The starting design is a 68-residue minibinder that lays two helices against a lipocalin/cytosolic fatty-acid binding domain-containing protein from sea urchins (Euechinoidea).

Target sequence: MVSVDLSGSWKLVSSENLDKFLKACGVGLVHRTMACKVNPTVDIKQDGGGTFEIATRTPLNKQEMRFKVDEVFKGNIPWEKSDREMKASWEDEKLVIRMMDDVDGSEPVFARYIDGEQLVLAQSKKGVESKRYFQRITQTKERNQ

Starting binder: QEAFKKASEELEEVKELMREVAKDLMEEHRKEMKKADGENEEEVEEEFKEIMKEFMELYKERMKKAQN

Folding the sequences together gives this model.
């Protein structure tokens, strides 16, 4: 199986339809306004055994997910207070994370993939889609001297 | 010295971001007030007070996290 390599340090450069997607998820005005103003940095570590570490940080928050493809894990949706049981799988060269309690297709779905030189986070719920586009950065090579 | 400088810069980033959020919330309030007639203005003000209460609680929470 040939897997896509999502690893690296990534910085948000643009978003599509994020406010409308978050509204469909029941997120209030204050949190939607904040989400649309932040530009997260995402660090992805991926090994050959299908283990991922995805760390997202903004000036306001730090969040981390660790999981293995095809195994159920406890993950957090940023606008929810409680963890959910999730599973990640490869679907058409996309790393897709689905909610284990999604019986009718109404729960959020998160897909990460490479499009050209960008990492794309596609998020959907009940037909409302948002995409967030990230550019690779060289944060580990940056000098502060 | 470097730890103080880094912590100060992170704190200032959070403050600047929250100022931008507050600015957007105030602009939404101005738009809501323009749409309101005389009898609806009190409801719009009360809703805005609740929105700003939520904003201030979130601001305090994020400031604490930024210091850690």

The binder's first helix runs from the target's loop residues Pro59 and Leu60 to a helical stretch bearing Leu29, Val30, Thr33, Met34 and Lys37. Its second helix meets the target's Val30, His31, Met34 and Leu60. All structures and binding outcomes here are computed, and none has been tested by experiment. Each candidate makes one replacement in the best design so far.

## Candidate 1: V21L

The binder's Val21 rests against the target's Thr33, Met34 and Lys37. What does the larger leucine do here?

V21L is predicted to impair binding. The binder cannot be placed reliably, perhaps because this central spot has little room for a longer side chain.

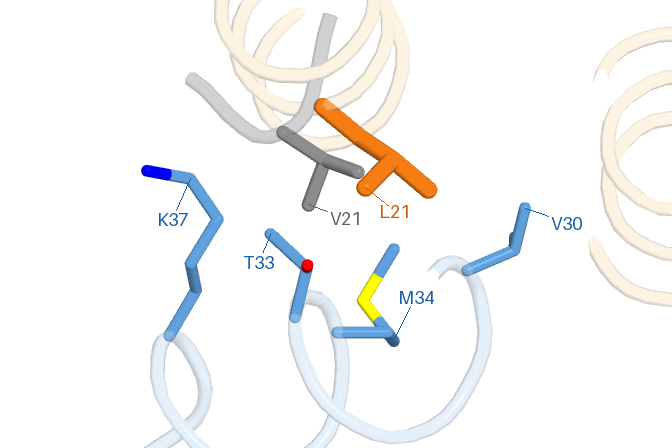
V21L beside target Val30, Thr33, Met34 and Lys37, with the old side chain gray, the new one orange and the target's residues blue. These views use one predicted model apiece and draw its polar contacts as dashes; a bond that most other predictions lack is treated as absent in the text.

## Candidate 2: E54A

On the binder's second helix, Glu54 touches target Val30 and hydrogen-bonds to His31. How does alanine compare?

Predicted binding is impaired, and no dependable arrangement emerges. Alanine lacks both glutamate's reach and its carboxylate, either of which may matter.

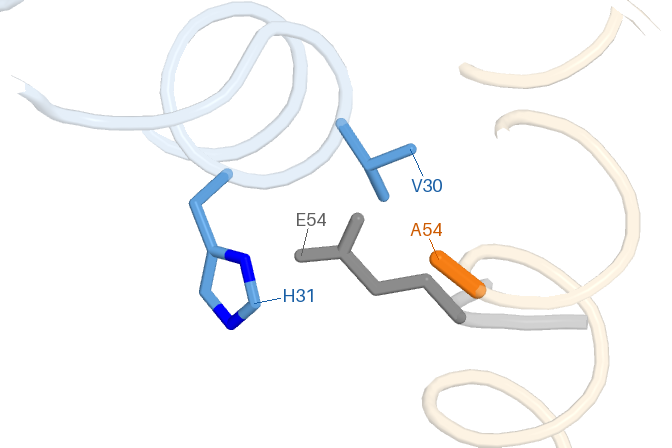
E54A with target Val30 and His31.

## Candidate 3: E54L

What if the binder's Glu54, against target Val30 and His31, becomes leucine?

This too is predicted to impair binding, leaving the binder's placement uncertain. Nonpolar bulk apparently cannot stand in for the charged group.

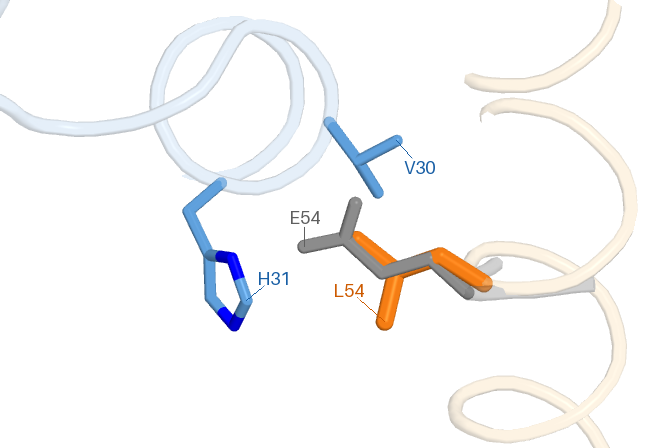
E54L with target Val30 and His31.

## Candidate 4: E54G

Glycine removes the side chain that meets target Val30 and His31. What follows?

The replacement is expected to impair binding, again without a trustworthy model of the complex. Besides losing the carboxylate, the helix may become more flexible.

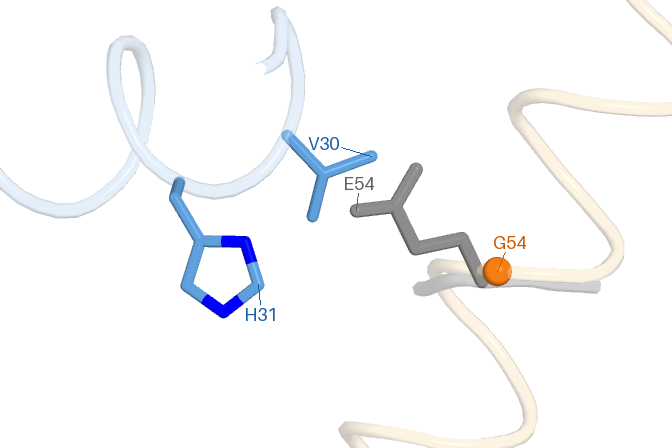
E54G with target Val30 and His31.

## Candidate 5: D24P

The binder's Asp24, in the first helix, contacts target Thr33 and forms a salt bridge with Lys37. How does proline fare?

D24P is predicted to impair binding. Pro24 keeps only the Thr33 contact. The lost charge pair probably matters, as may proline's tendency to disrupt helices.

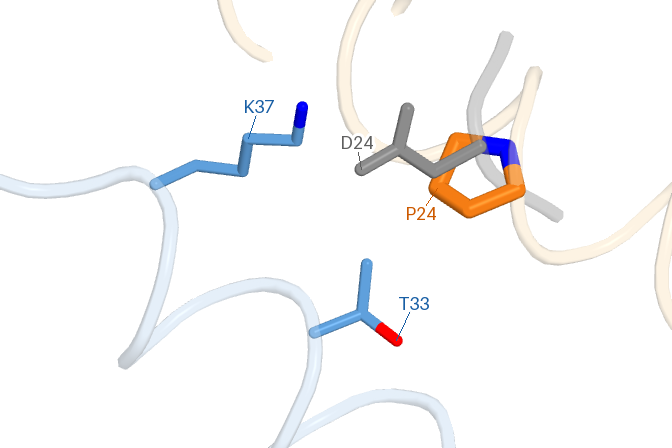
D24P with target Thr33 and Lys37.

## Candidate 6: L25W

The binder's Leu25 lies against target Leu29 and Val30. What happens with tryptophan?

Predicted binding is severely impaired. No convincing complex forms, suggesting that the broad, rigid ring fits this patch poorly.

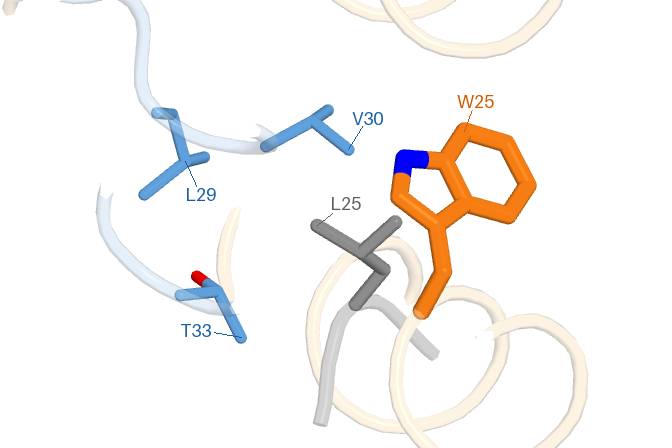
L25W with target Leu29, Val30 and Thr33.

## Candidate 7: L25F

How does the smaller ring of phenylalanine serve in place of Leu25, against target Leu29 and Val30?

It is predicted to impair binding, though less than tryptophan. Where the binder sits is again unclear. Shape seems to count as well as hydrophobicity.

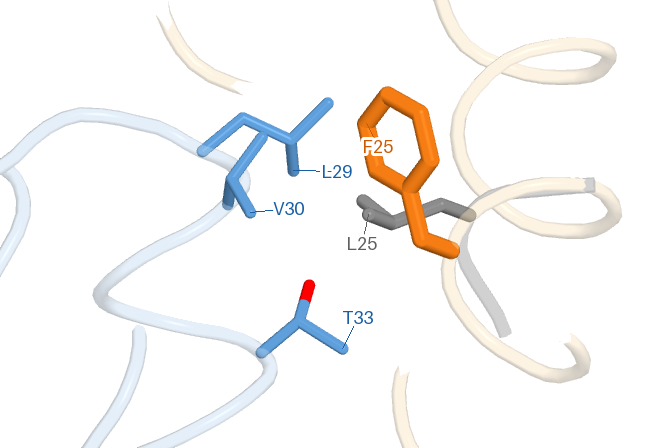
L25F with target Leu29, Val30 and Thr33.

## Candidate 8: L25R

Arginine brings a positive charge to where Leu25 meets target Leu29 and Val30. What is the effect?

L25R is predicted to impair binding greatly, and its contacts cannot be assigned reliably. A long, charged side chain likely suits these nonpolar neighbors badly.

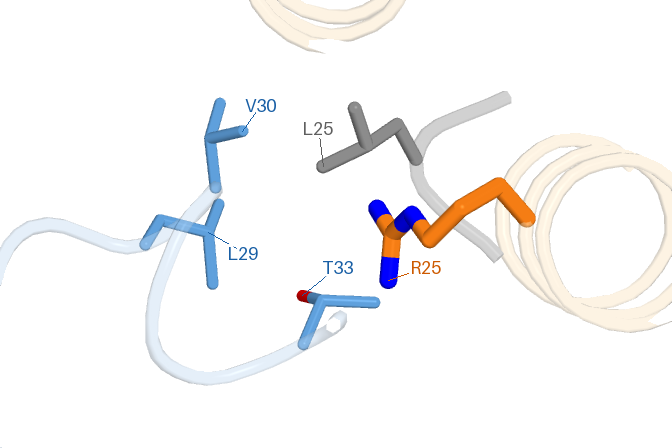
L25R with target Leu29, Val30 and Thr33.

## Candidate 9: L17M

In the binder's first helix, Leu17 touches target Lys37, Val38 and Leu60. What does unbranched methionine change?

The computed result is impaired binding. Met17 trades Lys37 for Pro59, while binder Val14 loses Pro59 and binder Arg62 stops nestling against Leu60. Methionine may unsettle the fit around the target's loop.

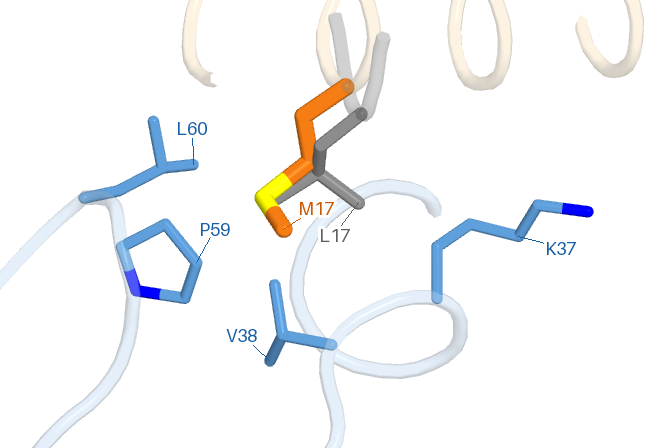
L17M with target Lys37, Val38, Pro59 and Leu60.

## Candidate 10: E20K

The binder's Glu20 only grazes target Lys37. What comes of reversing its charge?

Predicted binding is essentially unchanged, so Glu20 stays. Lys20 lies against Lys37, and the added contact may offset repulsion between like charges.

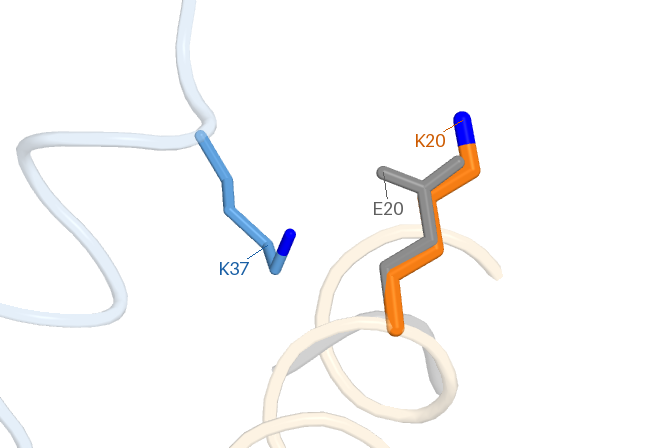
E20K with target Lys37.

## Candidate 11: F55K

Phe55, on the binder's second helix, leans on target Val30. How does lysine perform there?

F55K is predicted to impair binding, with no well-defined complex. Losing the ring probably removes nonpolar cover from Val30 and may loosen the binder's own core.

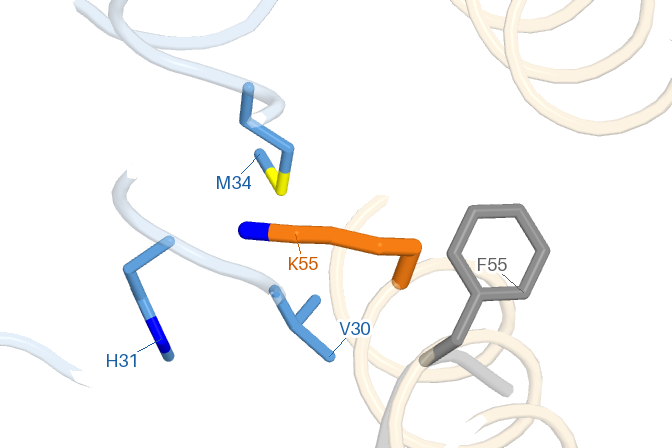
F55K, laid onto the earlier design's pose, with target Val30, His31 and Met34.

## Candidate 12: V14A

The binder's Val14 contacts target Pro59 and Leu60. What does shortening it to alanine do?

V14A is predicted to improve binding and is carried forward in the new best design so far. Ala14 keeps only Pro59, and binder Leu17 loses Val38. These losses do not explain the gain, though alanine may stabilize the helix or ease its approach to the loop.

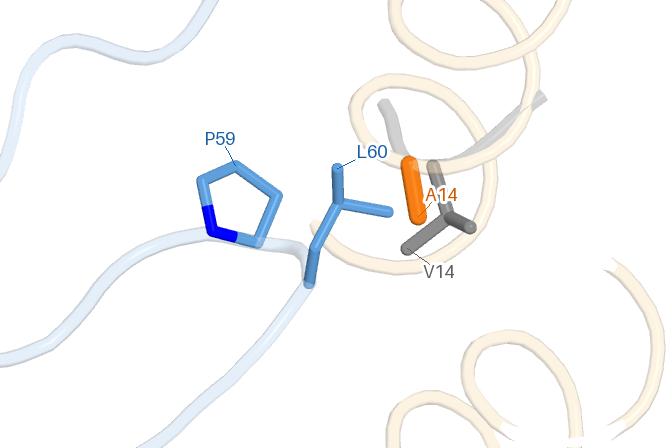
V14A with target Pro59 and Leu60.

## Candidate 13: M63F

Met63, on the binder's second helix, hardly reaches target Leu60. What about phenylalanine?

Computed binding stays about level, and Met63 remains. Phe63 makes no lasting target contact. Binder Arg62 gains a hydrogen bond to the backbone of target Pro59, but other links present in the V14A design vanish: binder Glu20, Leu58 and Lys65 part from target Lys37, Met34 and Asn61, respectively. These shifts may cancel out.

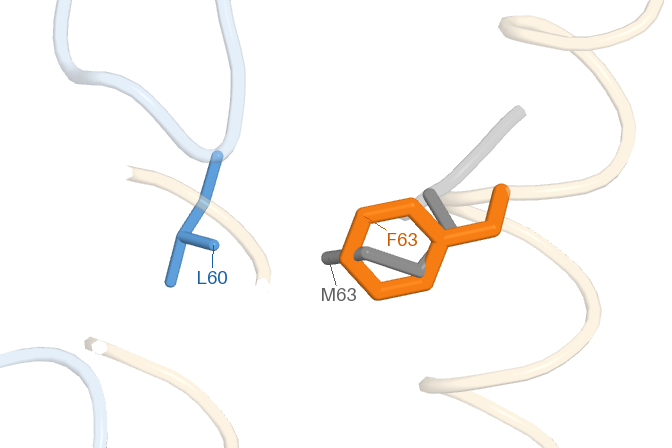
M63F with target Leu60.

## Candidate 14: E54Y

In the best design so far, Glu54 touches target Val30 without the earlier hydrogen bond to His31. How does tyrosine fare now?

E54Y is predicted to impair binding. Tyr54 reaches both Val30 and His31, but binder Glu20 loses target Lys37, and binder Lys65 loses its hydrogen bond to target Asn61. Every replacement tried here removes a negative charge, which may matter more than that first hydrogen bond.

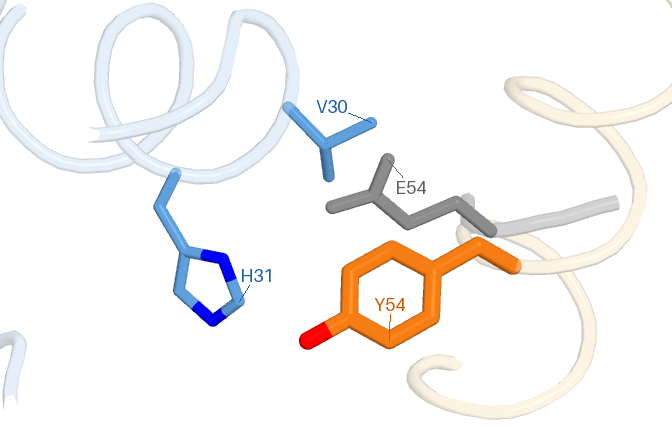
E54Y with target Val30 and His31.

## Candidate 15: E13R

The binder's Glu13 sits against target Pro59. What does oppositely charged arginine do?

It makes little predicted difference to binding and is not kept. Arg13 still touches Pro59, while binder Leu25 gains target Thr33 and binder Glu20 loses Lys37. The Pro59 contact probably relies on the side chain's carbons rather than its charge.

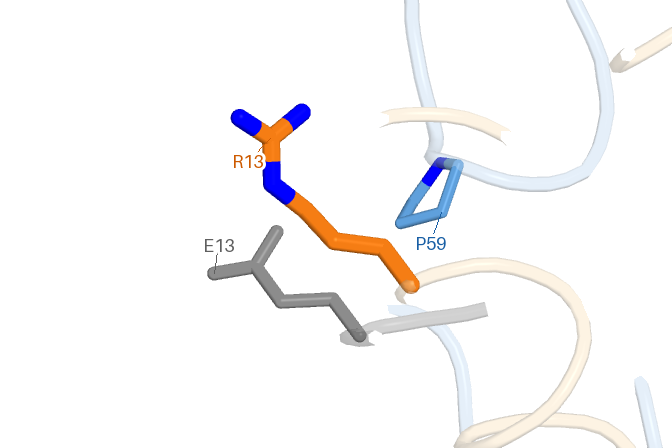
E13R with target Pro59.

## Candidate 16: I51N

Ile51, on the binder's second helix, just brushes target Leu29 and Val30. What happens with polar asparagine?

Binding is predicted to improve, and I51N is kept. Asn51 settles against Val30 with no hydrogen bond to the target evident. Its shape may suit this edge better, but the contacts leave the reason unclear.

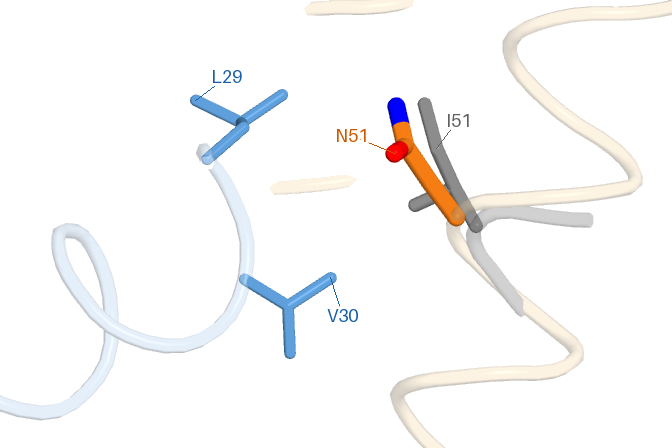
I51N with target Leu29 and Val30.

## What the predictions favor

The best design overall combines V14A and I51N. It is predicted to bind far better than the start, with a confidently modelled interface.

Final binder: QEAFKKASEELEEAKELMREVAKDLMEEHRKEMKKADGENEEEVEEEFKENMKEFMELYKERMKKAQN

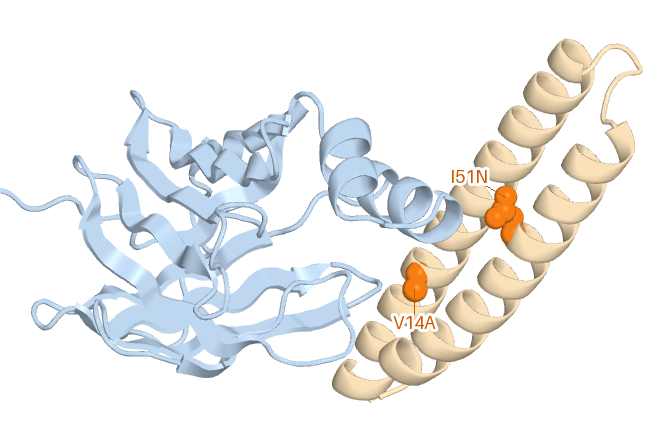
The whole final complex, with the target pale blue, the binder pale orange and the side chains that differ from the start as orange spheres.

The predictions favor a closely fitted, mostly nonpolar interface. Against the target's helical stretch, the binder does best with compact Val21 on Thr33, Met34 and Lys37, aliphatic Leu25 on Leu29 and Val30, and aromatic Phe55 on Val30. At the target's Pro59–Leu60 loop, small Ala14 and branched Leu17 are preferred. The binder's Met18, Leu58 and Arg62 also cover target Met34, and Lys65 hydrogen-bonds to target Asn61, but these positions are untested.

Polar side chains have their places too: binder Asp24 pairs with target Lys37, while Glu54 and Asn51 flank target Val30. Binder positions 13 and 20 tolerate charge reversal, and 63 accepts phenylalanine. The predictions argue against leucine at 21, methionine at 17, proline at 24, lysine at 55, uncharged residues at 54 and, most strongly, tryptophan or arginine at 25.